# Shaping a minibinder for a Sphingobacterium HPt domain

A tyrosine near the end of a helix marks this site on an HPt domain-containing protein from Sphingobacterium. Its ring adjoins a hydrophobic patch bordered by glutamates, the surface addressed here by a helical minibinder of 72 residues.

Target sequence: MMDNSDIIREFITLYVAQTPVDEEALRTAIRNNNLNEIASKAHHIKPTMEYIGAFALKDRIITIESLAKEQADINLIKDEFAILEKQLQDLYQELQHYLNSLR

Starting binder: SPQKEARKMLFLAFFELHDEDAVREFKEKLIAENPDNAKDYEYVFKYIVQLLTAPFPEFRAFFERREKKENQ

Computed backbone of the complex, before any changes:
């Protein structure tokens, strides 16, 4: 039998486990200077920011996706990604803290 | 537990597909395999459908506090 706290715990536990994998896929696409893959990986992450209400992160990802589709200078994408990395690290820490508080 | 793993698989399908109909199809497969668990799988699916329209209410409170901290 599952209550609301249990389902939220399972969701956040999985989220924190899976989102870094998606982040790494985007990082790899950027390292390879593969604009199509950058757009594809950014597009994949975008809805996961909505699910937890991380709309500033979603906006950053939209910017990265748009830059890739416009075939912008890779250094602009790298600059945006560096900021995204910091934001995601903060998110993971906050979500882990939230998980611990659900006890 | 096999039940916990099945729920995890439902969330994983959601993260991969971002699509209600695809997740519904997978949910029905899980229910057919373990009918006694149908109530749990329907409950998880209800939350997935909610996430497609808005974050969990619990997350709104969390991110409202986070946003205030960032603006200070």
């Amino acid at each position: 039998m599952m209550d609301n706290s249990d389902i939220i715990r399972e969701f956040i536990t999985l989220y924190v486990a899976q989102t870094p994998v998606d982040e790494e896929a985007l990082r790899t696409a950027i390292r390879n200077n593969n604009l199509n893959e950058i757009a594809s990986k950014a597009h994949h992450i975008k809805p996961t920011m909505e699910y937890i209400g991380a709309f500033a992160l979603k906006d950053r990802i939209i910017t990265i996706e748009s830059l890739a589709k416009e075939q912008a200078d890779i250094n602009l994408i790298k600059d945006e990604f560096a900021i995204l990395e910091k934001q995601l690290q903060d998110l993971y820490q906050e979500l882990q803290h939230y998980l611990n508080s659900l006890r | 537990s096999p039940q916990k793993e099945a729920r995890k698989m439902l969330f994983l399908a959601f993260f991969e597909l971002h699509d209600e109909d695809a997740v519904r199809e997978f949910k029905e497969k899980l229910i057919a395999e373990n009918p006694d668990n149908a109530k749990d799988y329907e409950y998880v699916f209800k939350y997935i459908v909610q996430l497609l329209t808005a974050p969990f209410p619990e997350f709104r409170a969390f991110f409202e506090r986070r946003e205030k901290k960032e603006n200070q």

Every structure and binding change below is computed by a model, not measured. Each mutant carries one or more swaps in the binder and is compared with the parent sequence, meaning the best design up to that point.

## 1. Phe15 to Gly

What is the verdict on Phe15 to Gly? It is predicted to be highly detrimental. In the binder's first helix, Phe15 rests against target Phe11, Leu14 and Tyr15. The mutant cannot be placed reliably on the target, plausibly because glycine removes that ring and loosens the helix.

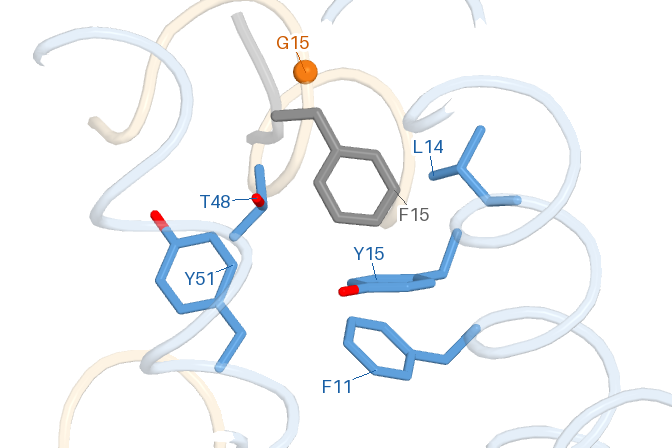
Phe15 to Gly, with the old side chain gray, the new residue orange, and target Phe11, Leu14 and Tyr15 blue. In every panel, a dashed line is a polar contact in that particular model; the discussion ignores those that don't recur across predictions.

## 2. Phe62 to Gln

Does Phe62 to Gln strengthen the binder's modelled hold? No, predicted binding stays roughly where it is. The fourth-helix ring lies against target Glu94 and Tyr98, which glutamine only grazes. With other contacts shifting too, this ring seems dispensable.

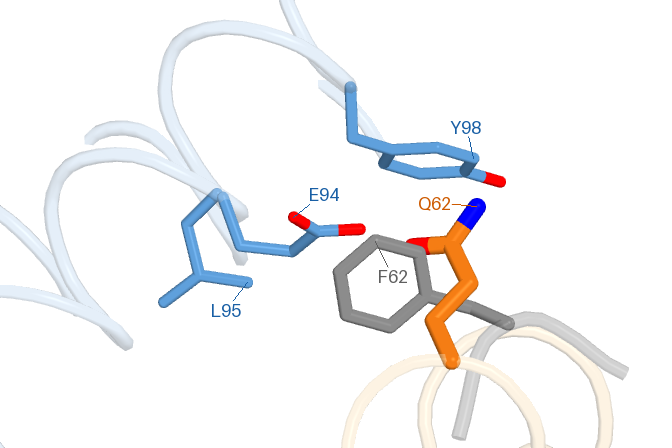
Phe62 to Gln beside target Glu94, Leu95 and Tyr98.

## 3. Phe14 to Pro and Arg66 to Lys

Does the mutant with Phe14 to Pro and Arg66 to Lys show enhanced predicted affinity? No, it is greatly diminished. In the parent sequence, Phe14 meets target Tyr51 and Arg66 forms a salt bridge with target Glu94. The mutant yields no trustworthy complex. Proline may disrupt the first helix, but neither swap is tested alone.

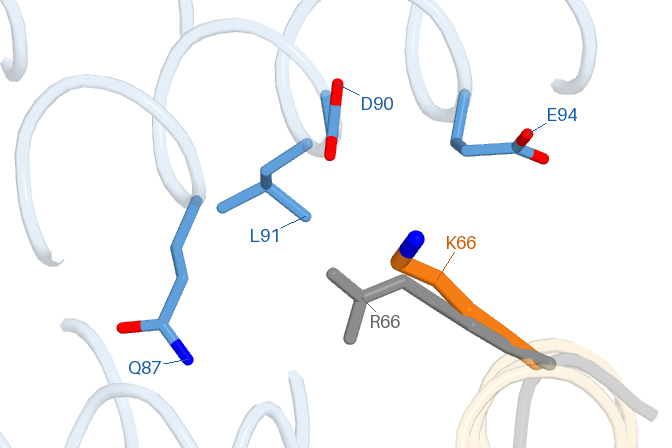
Arg66 to Lys beside target Asp90, Leu91 and Glu94.

## 4. Tyr43 to His and Tyr47 to Leu

Are Tyr43 to His and Tyr47 to Leu likely to make the binder stickier? No, predicted binding is about unchanged. Both third-helix positions keep touching target Ile7. Leucine gives up the hydrogen bond to target Asn4, while histidine gains one and leaves target Met2, so the changes may offset each other.

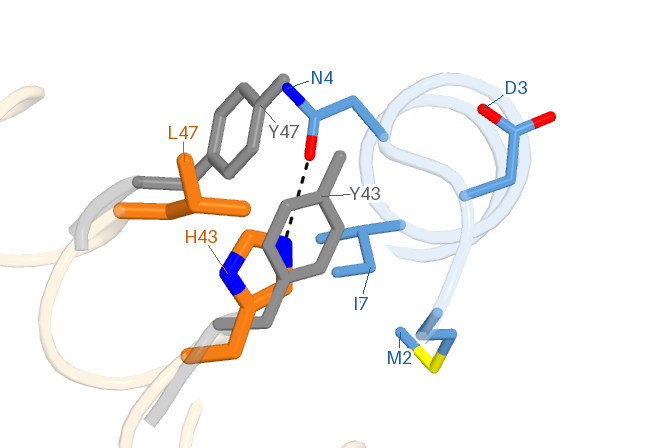
Tyr43 to His and Tyr47 to Leu beside target Met2, Asn4 and Ile7.

## 5. Phe11 to Leu

Is predicted binding impaired by Phe11 to Leu? Yes, it is. The binder's Phe11, in the first helix, nestles among target Ile7, Phe11 and Leu14. With leucine, the binder's placement becomes uncertain, suggesting that a smaller hydrophobic side chain cannot stand in for the broad ring.

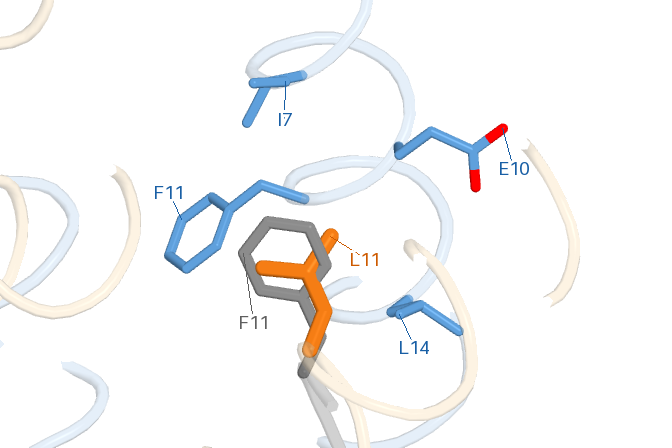
Binder Phe11 to Leu beside target Ile7, Glu10, Phe11 and Leu14.

## 6. Tyr47 to Glu

What is the verdict on Tyr47 to Glu? The prediction is neutral. Glutamate still reaches target Ile7 but loses the hydrogen bond to target Asn4. Among other shifts, binder Phe15 gains contact with target Gln18 and a backbone hydrogen bond to target His44, which may compensate.

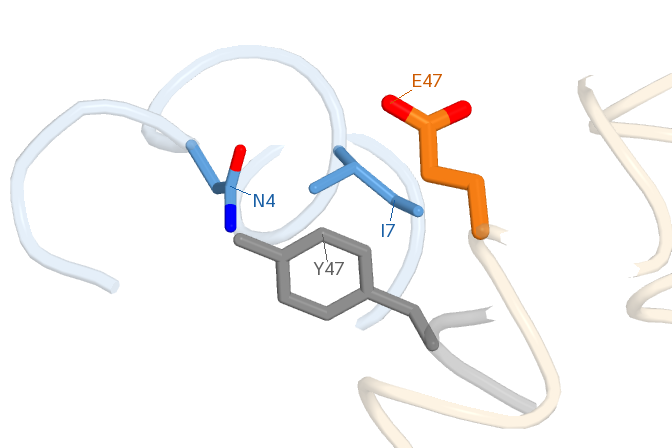
Tyr47 to Glu beside target Asn4 and Ile7.

## 7. Arg7 to Ala

Does Arg7 to Ala strengthen the binder's modelled hold? Yes, predicted binding strengthens, and this mutant becomes the parent sequence. The first-helix arginine touches target Met2 and forms a salt bridge with target Glu10. Alanine touches both without the charge pair, and binder Gln3 now reaches target Met1 and Met2. A small side chain may let the target's N terminus settle closer.

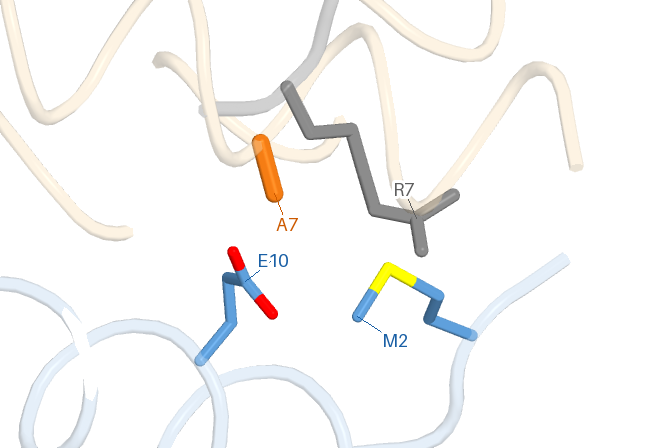
Arg7 to Ala beside target Met2 and Glu10.

## 8. Glu16 to Leu and Val44 to Leu

Do Glu16 to Leu and Val44 to Leu enhance predicted affinity over the parent sequence? No, they diminish it. Position 16 only brushes target His44 either way, while Leu44 makes fuller contact with target Ile7. First-helix contacts rearrange, with binder Lys8 leaving target Leu14. The extra bulk may nudge the binder aside, though either swap could be responsible.

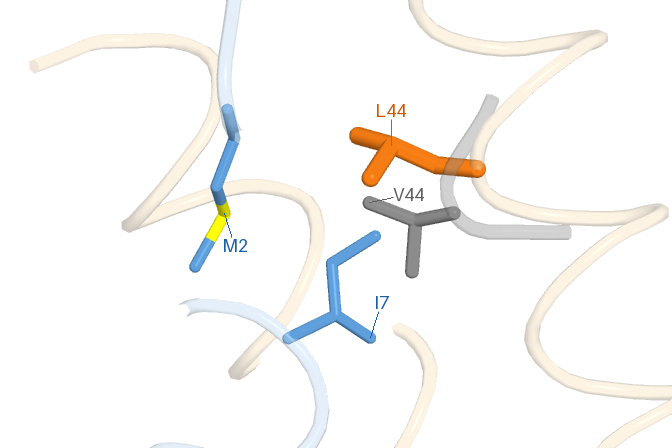
Val44 to Leu beside target Met2 and Ile7.

## 9. Tyr47 to Leu

Is Tyr47 to Leu likely to make the binder stickier? Yes, it is predicted to be stickier, and the swap joins Ala7 in the parent sequence. Leucine drops the hydrogen bond to target Asn4 but stays against target Ile7. Binder Ile48 now reaches that isoleucine, and binder Leu52 meets target Phe11, suggesting a snugger third helix. The same swap brings no gain in mutant 4, where His43 and Arg7 accompany it, so context appears to matter.

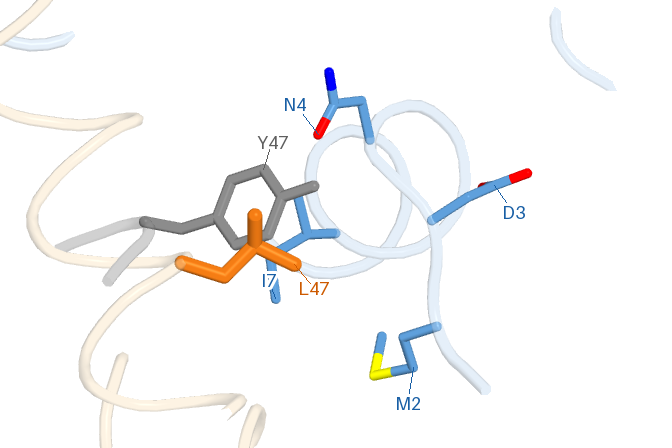
Tyr47 to Leu beside target Met2, Asn4 and Ile7.

## 10. His18 to Tyr and Phe56 to Met

Is predicted binding impaired by His18 to Tyr with Phe56 to Met? Yes, severely. From a binder loop, His18 sits against target Pro47 and hydrogen bonds to target Tyr51 and the backbone of target His44. Tyrosine keeps the backbone bond but loses the one to Tyr51. Met56 touches target Asn4 and Ile8, where Phe56 has no stable contact. The lost bond is a plausible cause, but the paired swaps leave this open.

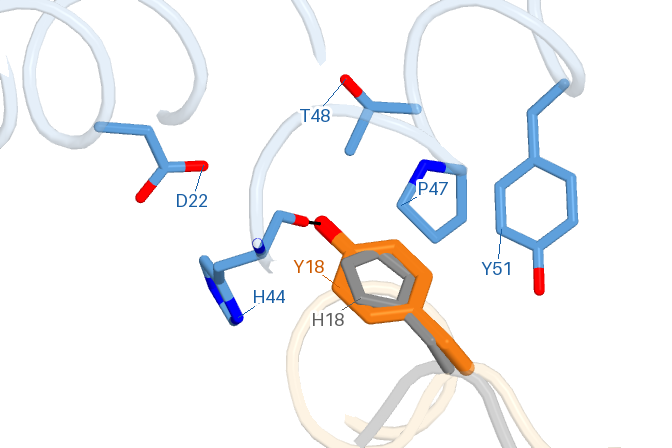
His18 to Tyr beside target His44, Pro47, Thr48 and Tyr51.

## 11. His18 to Phe and Glu70 to Ser

What is the verdict on His18 to Phe with Glu70 to Ser? The pair is predicted to be highly detrimental. Phenylalanine lies against target Pro47, Thr48 and Tyr51 but cannot supply histidine's hydrogen bonds. Serine loses glutamate's contacts with target Ala54 and Ala56, including a bond to the latter's backbone. Either loss could matter.

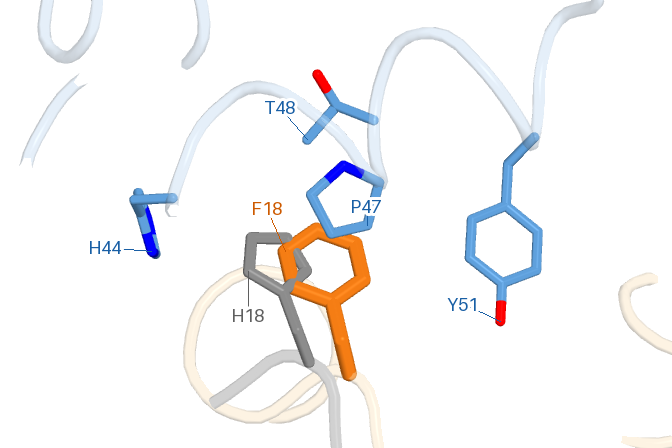
His18 to Phe beside target His44, Pro47, Thr48 and Tyr51.

## 12. Gln3 to Glu

Does Gln3 to Glu strengthen the binder's modelled hold? No, predicted binding gets weaker. Near the start of the first helix, both side chains touch target Met1 and Met2, but only glutamine hydrogen bonds to the Met2 backbone. Its amide can donate a hydrogen bond and a carboxylate cannot, which probably explains the difference.

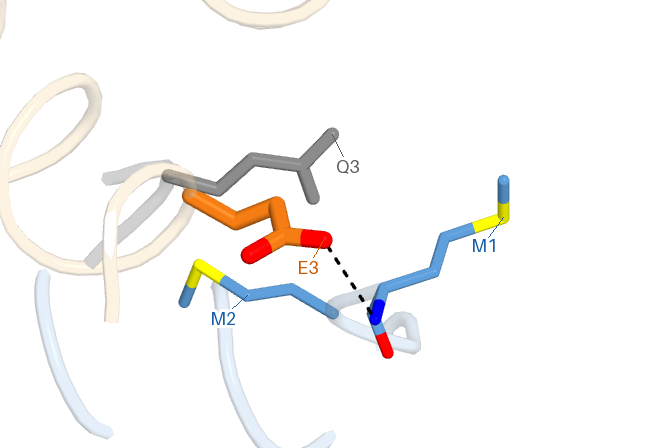
Gln3 to Glu beside target Met1 and Met2.

## 13. Phe15 to Tyr and Lys69 to Glu

Does the mutant with Phe15 to Tyr and Lys69 to Glu show enhanced predicted affinity? No, it is sharply diminished. Tyrosine hydrogen bonds to target Thr19 and Asp22 but leaves target Phe11, Tyr15 and Tyr51. The charge reversal at position 69 removes a salt bridge with target Glu94. The new bonds apparently fail to repay these losses, whose separate costs are unknown.

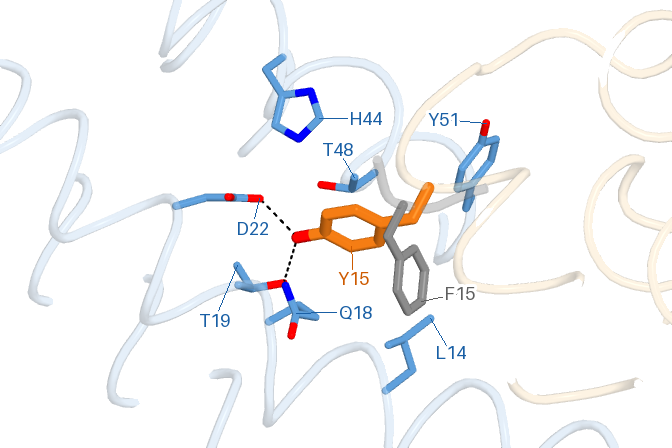
Phe15 to Tyr beside target Leu14, Gln18, Thr19 and Asp22.

## 14. Phe14 to Tyr

Is Phe14 to Tyr likely to make the binder stickier? No, binding is expected to be about unchanged. In the current parent sequence this first-helix ring only skims target Tyr51, and tyrosine does the same. The added hydroxyl seems to find no useful partner.

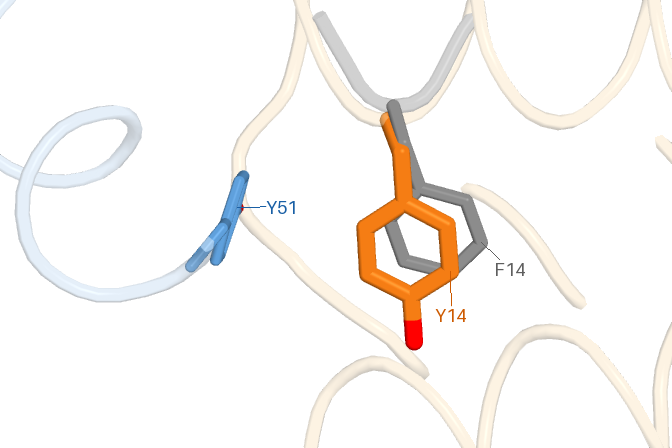
Phe14 to Tyr beside target Tyr51.

## 15. Phe15 to Met

Is predicted binding impaired by Phe15 to Met? Yes, it is. Methionine retains contact with target Tyr15, Gln18 and Tyr51 and adds Thr48, but loses target Phe11 and Leu14. A flexible chain seems to cover this hydrophobic surface less well than a flat, nonpolar ring.

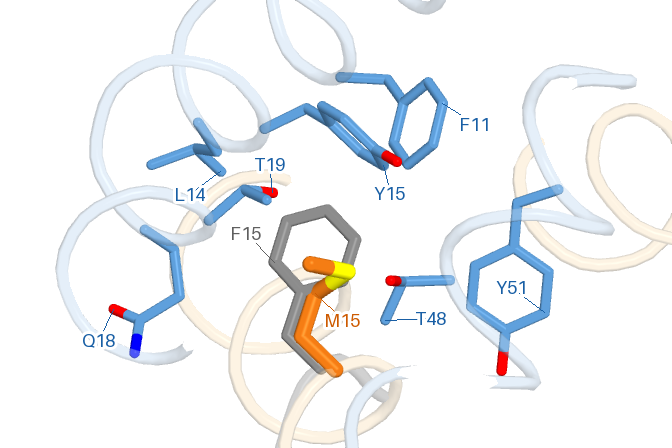
Phe15 to Met beside target Phe11, Leu14, Tyr15 and Tyr51.

## 16. Phe63 to Tyr

What is the verdict on Phe63 to Tyr? It is predicted to be neutral. The fourth-helix ring stays against target Ile52 and Gly53, adding contact with target Phe55 and a hydrogen bond to the backbone of target Glu50. The contacts do not explain why this brings no gain.

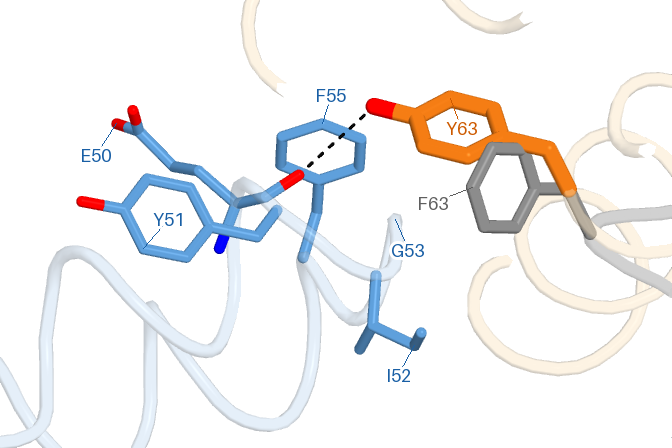
Phe63 to Tyr beside target Glu50, Ile52, Gly53 and Phe55.

## 17. Leu52 to Phe and Phe63 to Leu

Do Leu52 to Phe and Phe63 to Leu strengthen the binder's modelled hold? Yes, predicted binding strengthens, and both swaps enter the parent sequence. In the third helix, Phe52 meets target Phe11 and Tyr51 just as leucine does, while Leu63 keeps target Ile52 and releases Gly53. An aromatic ring may fit better against those target rings, but neither swap can take the credit alone.

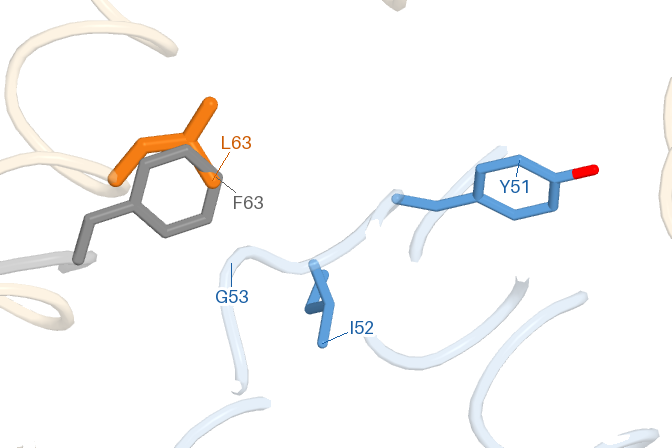
Phe63 to Leu beside target Tyr51, Ile52 and Gly53.

## 18. Phe59 to Trp

Does the Phe59 to Trp mutant show enhanced predicted affinity? No, it is comparable, and the parent sequence stands. In the fourth helix, tryptophan keeps the contacts with target Ile8, Phe11 and Tyr98 and extends to target Ile12 and Ile52. There appears to be room for the larger ring but no reward for it.

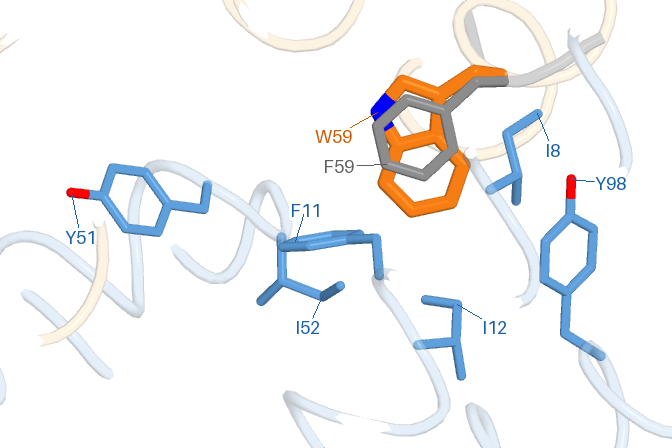
Phe59 to Trp beside target Ile8, Phe11, Ile12, Ile52 and Tyr98.

## The best design and what the target favors

The best design carries Arg7 to Ala, Tyr47 to Leu, Leu52 to Phe and Phe63 to Leu. It is predicted to bind far better than the starting binder, with a confidently modelled interface.

Final binder: SPQKEAAKMLFLAFFELHDEDAVREFKEKLIAENPDNAKDYEYVFKLIVQLFTAPFPEFRAFLERREKKENQ

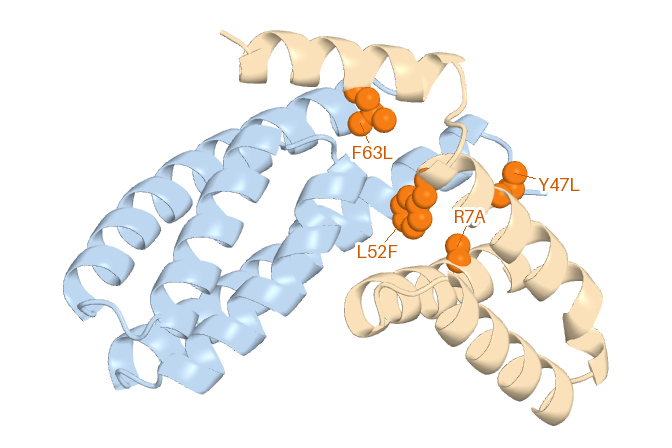
The whole final complex, with the target pale blue, the binder pale orange, and side chains that differ from the start as orange spheres.

The predictions favor a binder that covers target Ile7, Phe11, Leu14 and Tyr51 with nonpolar side chains. Phenylalanines at binder positions 11 and 15 have the clearest support. Near the target's N terminus, the preferred binder residues are a small alanine at 7, a leucine at 47 and a hydrogen-bonding glutamine at 3. Paired swaps suggest, less directly, keeping binder His18 for its bonds to target His44 and Tyr51, and combining binder Phe52 with Leu63. Binder positions 59, 62 and 63 tolerate the single swaps tried.

The predictions argue against shrinking the rings at binder positions 11 and 15 or placing an acid at 3. More tentatively, they disfavor proline in the first helix, tyrosine at 15, larger rings at 18 and a negative charge facing target Glu94. Extra contacts alone do not guarantee better predicted binding.